Side-chain requirements of a nanobody against an EthD domain-containing protein

The starting design is a nanobody (VHH) whose three CDR loops sit mainly against a helix and the following loop of an EthD domain-containing protein from Actinomycetota. All structures here are predicted, and all changes in binding are computed from them rather than measured.

Target sequence: MPKGVMVIQTSPSDPSREDEFNEWYSNTHLPEVCEVPGIVAARRYRVLDDTDPARHSYLAIYELEADDLTATLKELRARTASGQIGLSDTLRLDPPPSIAIYELLE

Starting design: QVQLVETGGGLVQAGGSLRLSCAASGNDFIIYAMGWYRQAPGKQRELVAAIDFYNMINYADSVQGRFTISRDNAKNAVYLQMNSLTPEDTAVYFCNAKAVPRGRGPENYAYWGQGTQVTVSS

The predicted pose of the binder on its target:
């Protein structure tokens, strides 16, 4: 079965709202993304070595596992386009979130 | 409130190209996804192409490979390059934006442009 990861880096829009951002991300956003068939788990990380001020403060790694990873990503894109997976104004958009998607080497 | 300004529609021969543009304005909202929908007479409005805050792109199967969506985040603008047009692409094309209020509002909103007519003659 094909496997991969989706690596997303984000930051809060305002340092004073960091707790609100993390609560929204962990309790609302992460579960909504994991409802997409083929996104099976996720973990969140905080930056440990903050030597680059342009670097995002948080990382989410989503584990992908499905017979057709292309279909999984198409469904994710449909939900973000429609607003079924929404946004909090606590998410910083400048600089924008980064996303990278990788297939497991076997 | 978000206002959307669309340009670029018109009449074109089959096999031709058009480029649609849409810019969003609204100081009270964060625009996190933009896209294009279309509606032909007697049909329901359907997604054509959309791009989200991760820059992930969703195309309708019927336009994949012929249409290209792009975005300018600094201008809150979205563009649709339409190539290899056929009469079946004839429709009113609507710009759409997904937005969230700045501050403590919990609701996500959808905003629509006025629509621009695209007509492809055979």
């Amino acid at each position: 079965m094909p496997k991969g990861v989706m690596v997303i880096q984000t930051s809060p829009s305002d340092p004073s709202r960091e707790d609100e951002f993390n609560e929204w991300y962990s309790n609302t956003h992460l579960p909504e993304v994991c409802e997409v068939p083929g996104i099976v788990a996720a973990r969140r990380y905080r930056v440990l070595d903050d030597t680059d001020p342009a670097r995002h403060s948080y990382l989410a790694i989503y584990e992908l596992e499905a017979d057709d990873l292309t279909a999984t990503l198409k469904e994710l894109r449909a939900r973000t386009a429609s607003g079924q997976i929404g946004l909090s104004d606590t998410l910083r958009l400048d600089p924008p979130p980064s996303i990278a998607i990788y297939e497991l080497l076997e | 409130q978000v206002q959307l300004v669309e340009t670029g529609g018109g009449l074109v021969q089959a096999g031709g190209s058009l480029r649609l543009s849409c810019a969003a304005s609204g100081n009270d909202f964060i625009i996190y996804a933009m896209g294009w929908y279309r509606q032909a007479p007697g049909k329901q409005r359907e997604l054509v192409a959309a791009i989200d805050f991760y820059n992930m792109i969703n195309y309708a199967d019927s336009v994949q490979g012929r249409f290209t969506i792009s975005r300018d985040n600094a201008k809150n603008a979205v563009y649709l390059q339409m190539n290899s047009l056929t009469p079946e692409d004839t429709a009113v094309y609507f710009c759409n934006a997904k937005a969230v209020p700045r501050g403590r509002g919990p609701e996500n909103y959808a905003y629509w442009g006025q629509g621009t007519q695209v007509t492809v003659s055979s």

Numbering is sequential along each chain and follows no antibody scheme. The binder's CDR2 meets target K74, R77 and T80 on the helix, and framework D61 forms a salt bridge with that lysine. CDR1 and CDR3 lie along the target loop from L87 to D89. Each edit is made to the working design, the best binder so far.

(1) Y32V shortens a CDR1 tyrosine that rests against target L87. Predicted affinity is much lower, and the starting design stays. The new design cannot be placed reliably, so no contacts explain the loss, though valine may be too short to reach the leucine.

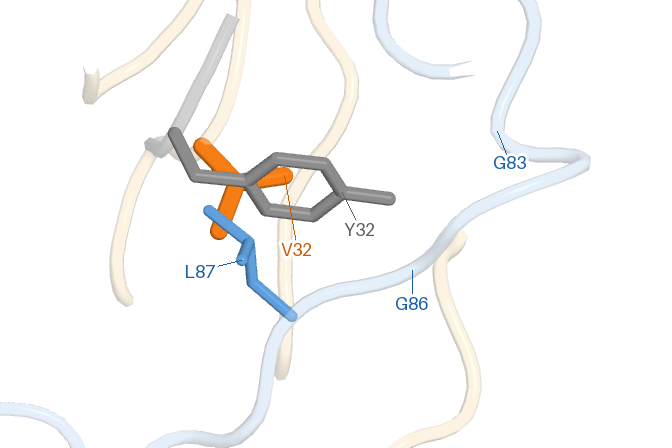
Y32V beside target G83, G86 and L87, with the old side chain gray, the new one orange and target residues blue. These views use one predicted model apiece and draw its polar contacts as dashes; the text goes by what most predictions agree on, which may be fewer bonds.

(2) N108Y replaces a CDR3 asparagine that hydrogen-bonds to the backbone of target L87. The calculation strongly disfavors it. No dependable pose emerges, but a tyrosine probably cannot reproduce the short amide's bond.

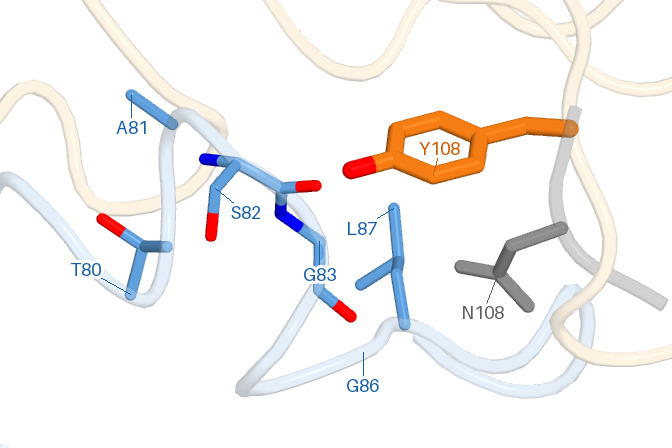
N108Y beside target T80 to G83, G86 and L87.

(3) In CDR1, I30F puts a ring in place of an isoleucine touching target D89. The edit is predicted to weaken binding. The pose is too uncertain to show why; the site may prefer isoleucine's compact shape.

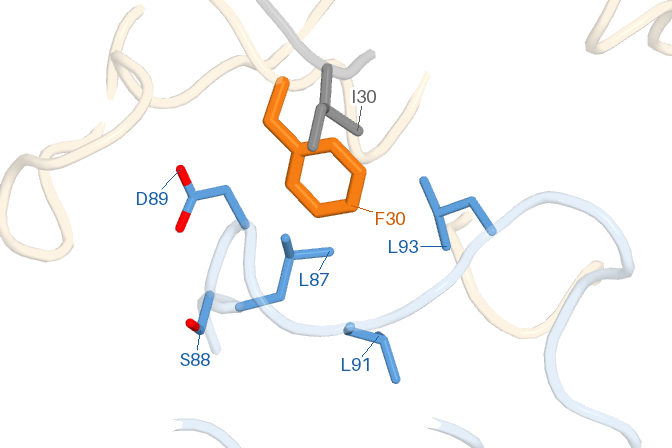
I30F with target L87 to D89, L91 and L93.

(4) P106S changes a CDR3 proline that has no consistent target contact. The modelled interface improves, and this becomes the working design. The serine lies against target S88, binder G105 gains a backbone-to-backbone hydrogen bond with target D89, and binder N108 meets target G86. Removing proline's constraint probably lets CDR3 settle along the target loop.

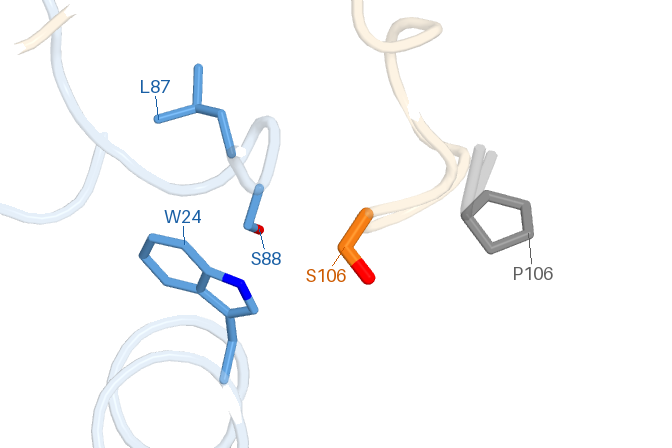
P106S near target W24, L87 and S88.

(5) N58F replaces a CDR2 asparagine that leans on target R77. It is predicted to stabilize the complex greatly and is carried forward. The ring spans target K74, R77 and A78, and binder F53 gains target L93 and P97, although hydrogen bonds to target T80 and H29 disappear. Lysine and arginine have long hydrocarbon stems, which together with alanine likely offer the ring a nonpolar bed.

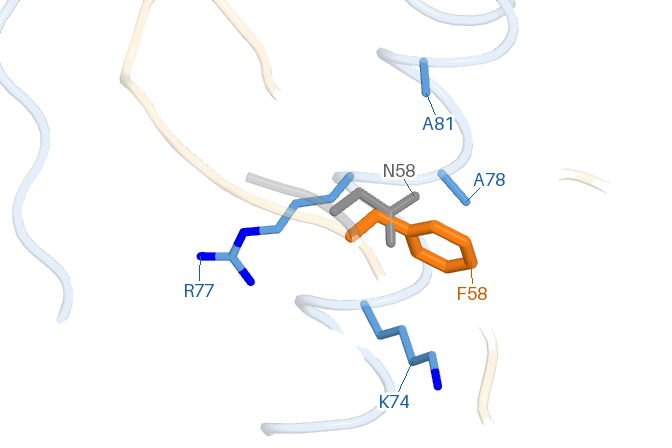
N58F with target K74, R77, A78 and A81.

(6) R102Q removes the charge from a CDR3 arginine that only grazes target D89. Predicted affinity is essentially unchanged, and the edit is not kept. Glutamine makes equally marginal contact, suggesting that the nearby opposite charges contribute little.

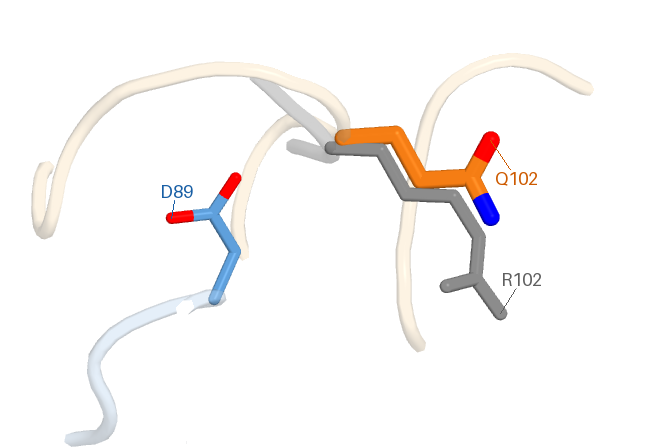
R102Q near target D89.

(7) K98W exchanges a CDR3 lysine that hydrogen-bonds to the backbone of target A81 and contacts A81 through G83. The calculation has no clear preference, so lysine stays. Tryptophan keeps the bond and the contacts with target S82 and G83, so a donor that reaches the backbone may matter more than charge.

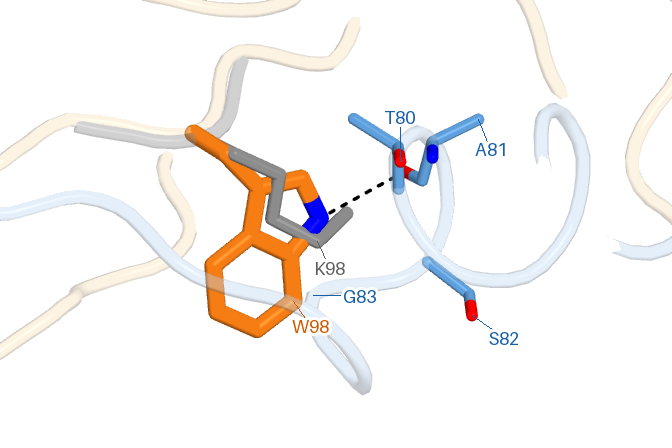
K98W alongside target T80 to G83.

(8) G103I adds a branched side chain to a CDR3 glycine whose backbone hydrogen-bonds to target D89. The modelled interface deteriorates sharply. Isoleucine hardly reaches the aspartate, binder G105 loses its backbone pairing with it, and binder S106 leaves target S88. The loop probably needs a conformation that glycine adopts more easily.

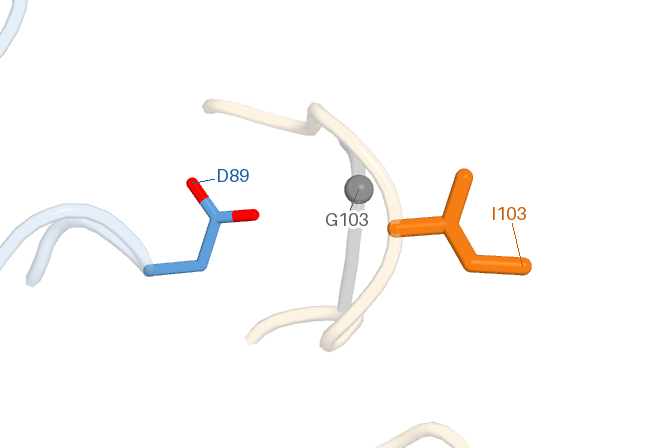
G103I near target D89.

(9) V100I enlarges a CDR3 valine in contact with target D89. Predicted affinity is lower. Isoleucine lies against target L87 and S88 instead, while binder Y32 loses target G86. Even one extra carbon may disturb the neighboring packing.

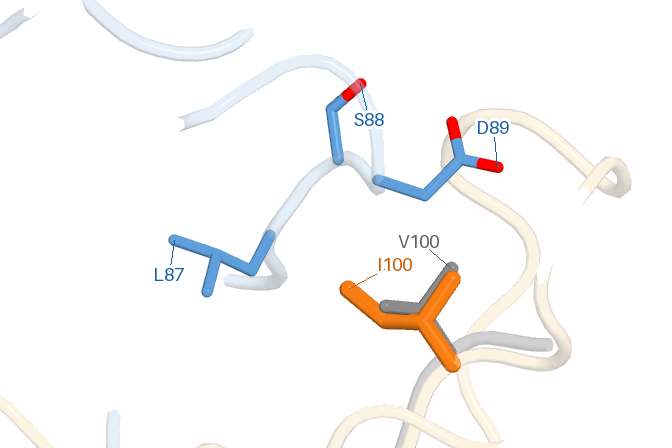
V100I with target L87, S88 and D89.

(10) Y59W alters a CDR2 tyrosine that hydrogen-bonds to target K74 through its backbone. The edit is predicted to destabilize the complex. Tryptophan keeps that bond, and the contacts leave the result unexplained.

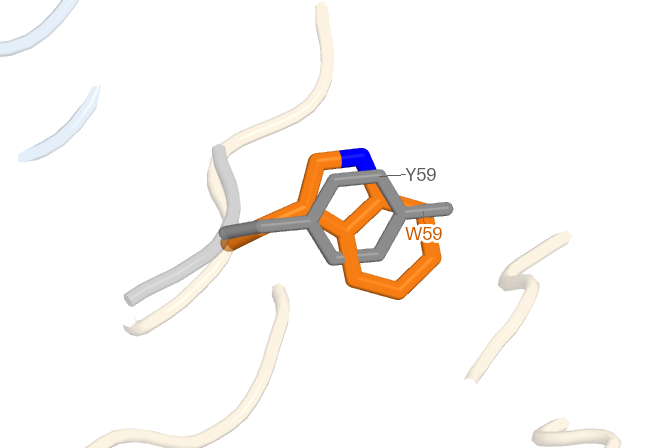
Y59W, with no target residue close enough to be drawn.

(11) I30D places an acid where isoleucine touches target D89. This design is disfavored by the calculation. The new aspartate contacts target L93 instead, possibly repelled by the like charge. Taken with I30F, the result suggests that a moderately sized aliphatic residue suits this position.

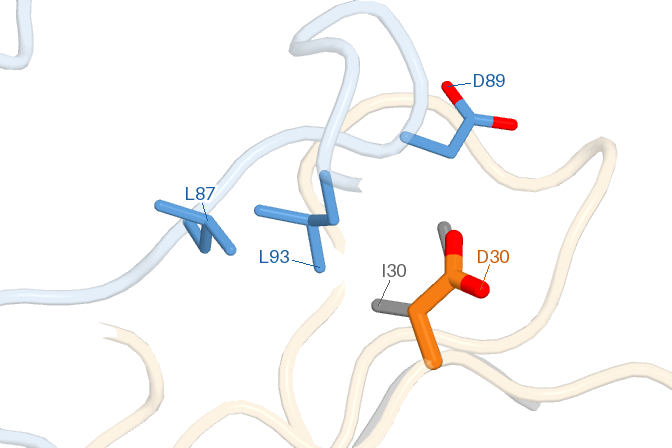
I30D beside target L87, D89 and L93.

(12) N108Y is now made in the design carrying S106 and F58, where the asparagine touches target G86 and bonds to the backbone of target L87. It is again predicted to weaken binding greatly. Tyrosine contacts target G83 and hydrogen-bonds to its backbone, while binder K98 loses that residue and binder Y32 loses target G86. The ring appears to crowd its neighbors while giving up the original anchor.

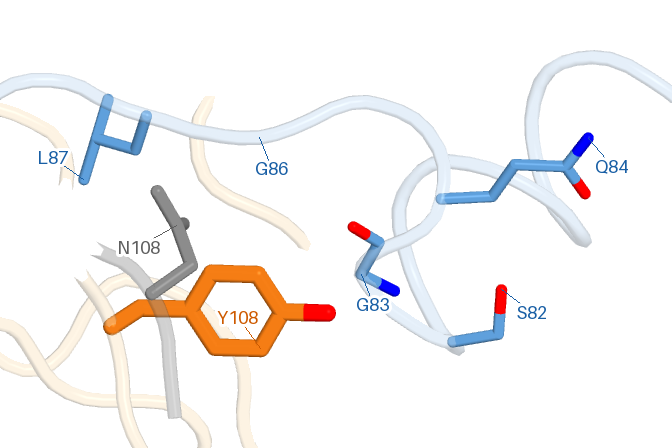
N108Y with target S82 to Q84, G86 and L87.

(13) F58D substitutes an acid for the ring covering target K74, R77 and A78. Predicted affinity is far lower. The aspartate and binder D52 both form salt bridges with target R77, but the pose shifts and binder Y59 loses its bond to target K74. Charge pairing seems a poor substitute for broad nonpolar contact, even on this basic patch.

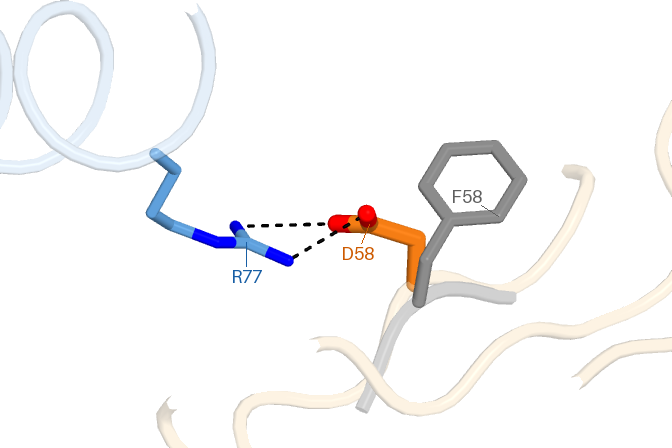
F58D near target R77, with the old binder laid onto the new pose.

(14) S106M lengthens the serine resting on target S88. The modelled interface is about as good as before, and serine is retained. Methionine keeps that contact and reaches target W24 and T28, while CDR2 gains some contacts and loses others. The tie fits the idea that the earlier gain comes mainly from removing proline.

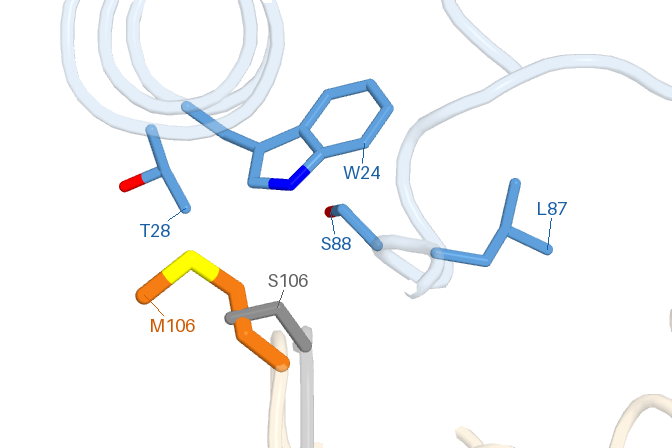
S106M with target W24, T28, L87 and S88.

(15) G103S gives a small polar side chain to the glycine whose backbone bonds to target D89. The calculation disfavors it, though less than isoleucine. Serine only brushes the aspartate, and binder R104 and G105 lose backbone hydrogen bonds to it. Even a small side chain apparently disturbs this turn.

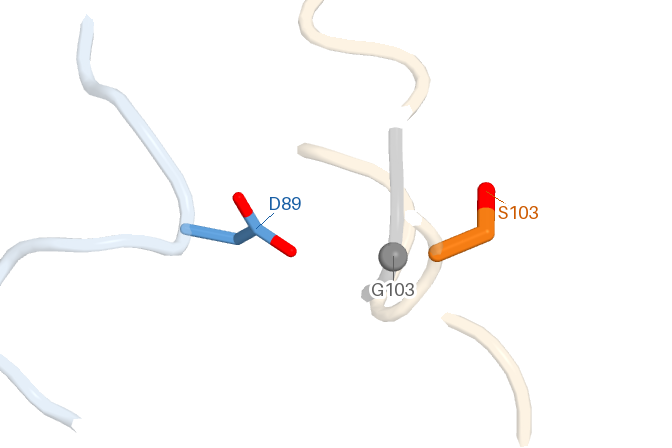
G103S beside target D89.

(16) D52N neutralizes a CDR2 aspartate that now scarcely contacts target T80. The edit is predicted to strengthen binding and joins the working design. Asparagine hydrogen-bonds to the backbone of target T80 and rests against A81. Binder Y32 gains a bond to the backbone of target G83 and binder A33 meets target S82, while binder F53 and Y54 shed some packing. The likely advantage is that an amide can donate a hydrogen bond to a backbone carbonyl, which a carboxylate cannot.

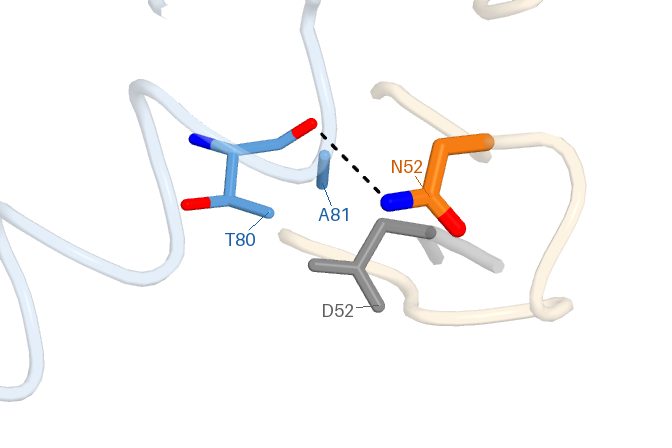
D52N with target T80 and A81.

The best design overall carries P106S, N58F and D52N. Its interface is modelled with confidence, and its predicted affinity is far higher than that of the starting design.

Final design: QVQLVETGGGLVQAGGSLRLSCAASGNDFIIYAMGWYRQAPGKQRELVAAINFYNMIFYADSVQGRFTISRDNAKNAVYLQMNSLTPEDTAVYFCNAKAVPRGRGSENYAYWGQGTQVTVSS

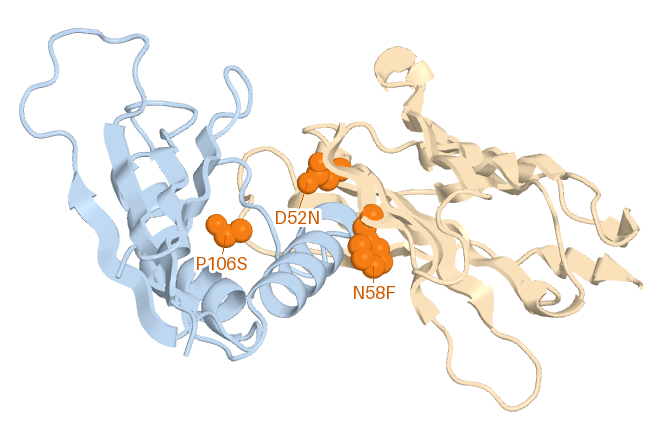
The final complex, with the target pale blue, the binder pale orange and the side chains changed by D52N, N58F and P106S as orange spheres.

Against this target, the predictions favor a binder that covers the helix with nonpolar surface and hydrogen-bonds to the exposed backbone at its end and beyond. On the helix, they favor an aromatic ring at binder position 58, across target K74, R77 and A78, and a neutral amide at 52, beside target T80. Position 98 accepts either lysine or tryptophan as a donor to the target backbone.

Along the target loop, they favor binder Y32 and N108 around target G86 and L87, and compact aliphatic I30 and V100 near target D89. Glycine at 103, with serine or methionine rather than proline at 106, appears to let the CDR3 backbone engage that aspartate, while the charge at 102 seems dispensable. The calculation argues against acids at 30, 52 and 58, added bulk at 30, 59, 100 and 108, a side chain at 103, and trimming the ring at 32. A new salt bridge or hydrogen bond is not enough in these models when it displaces contacts that already fit.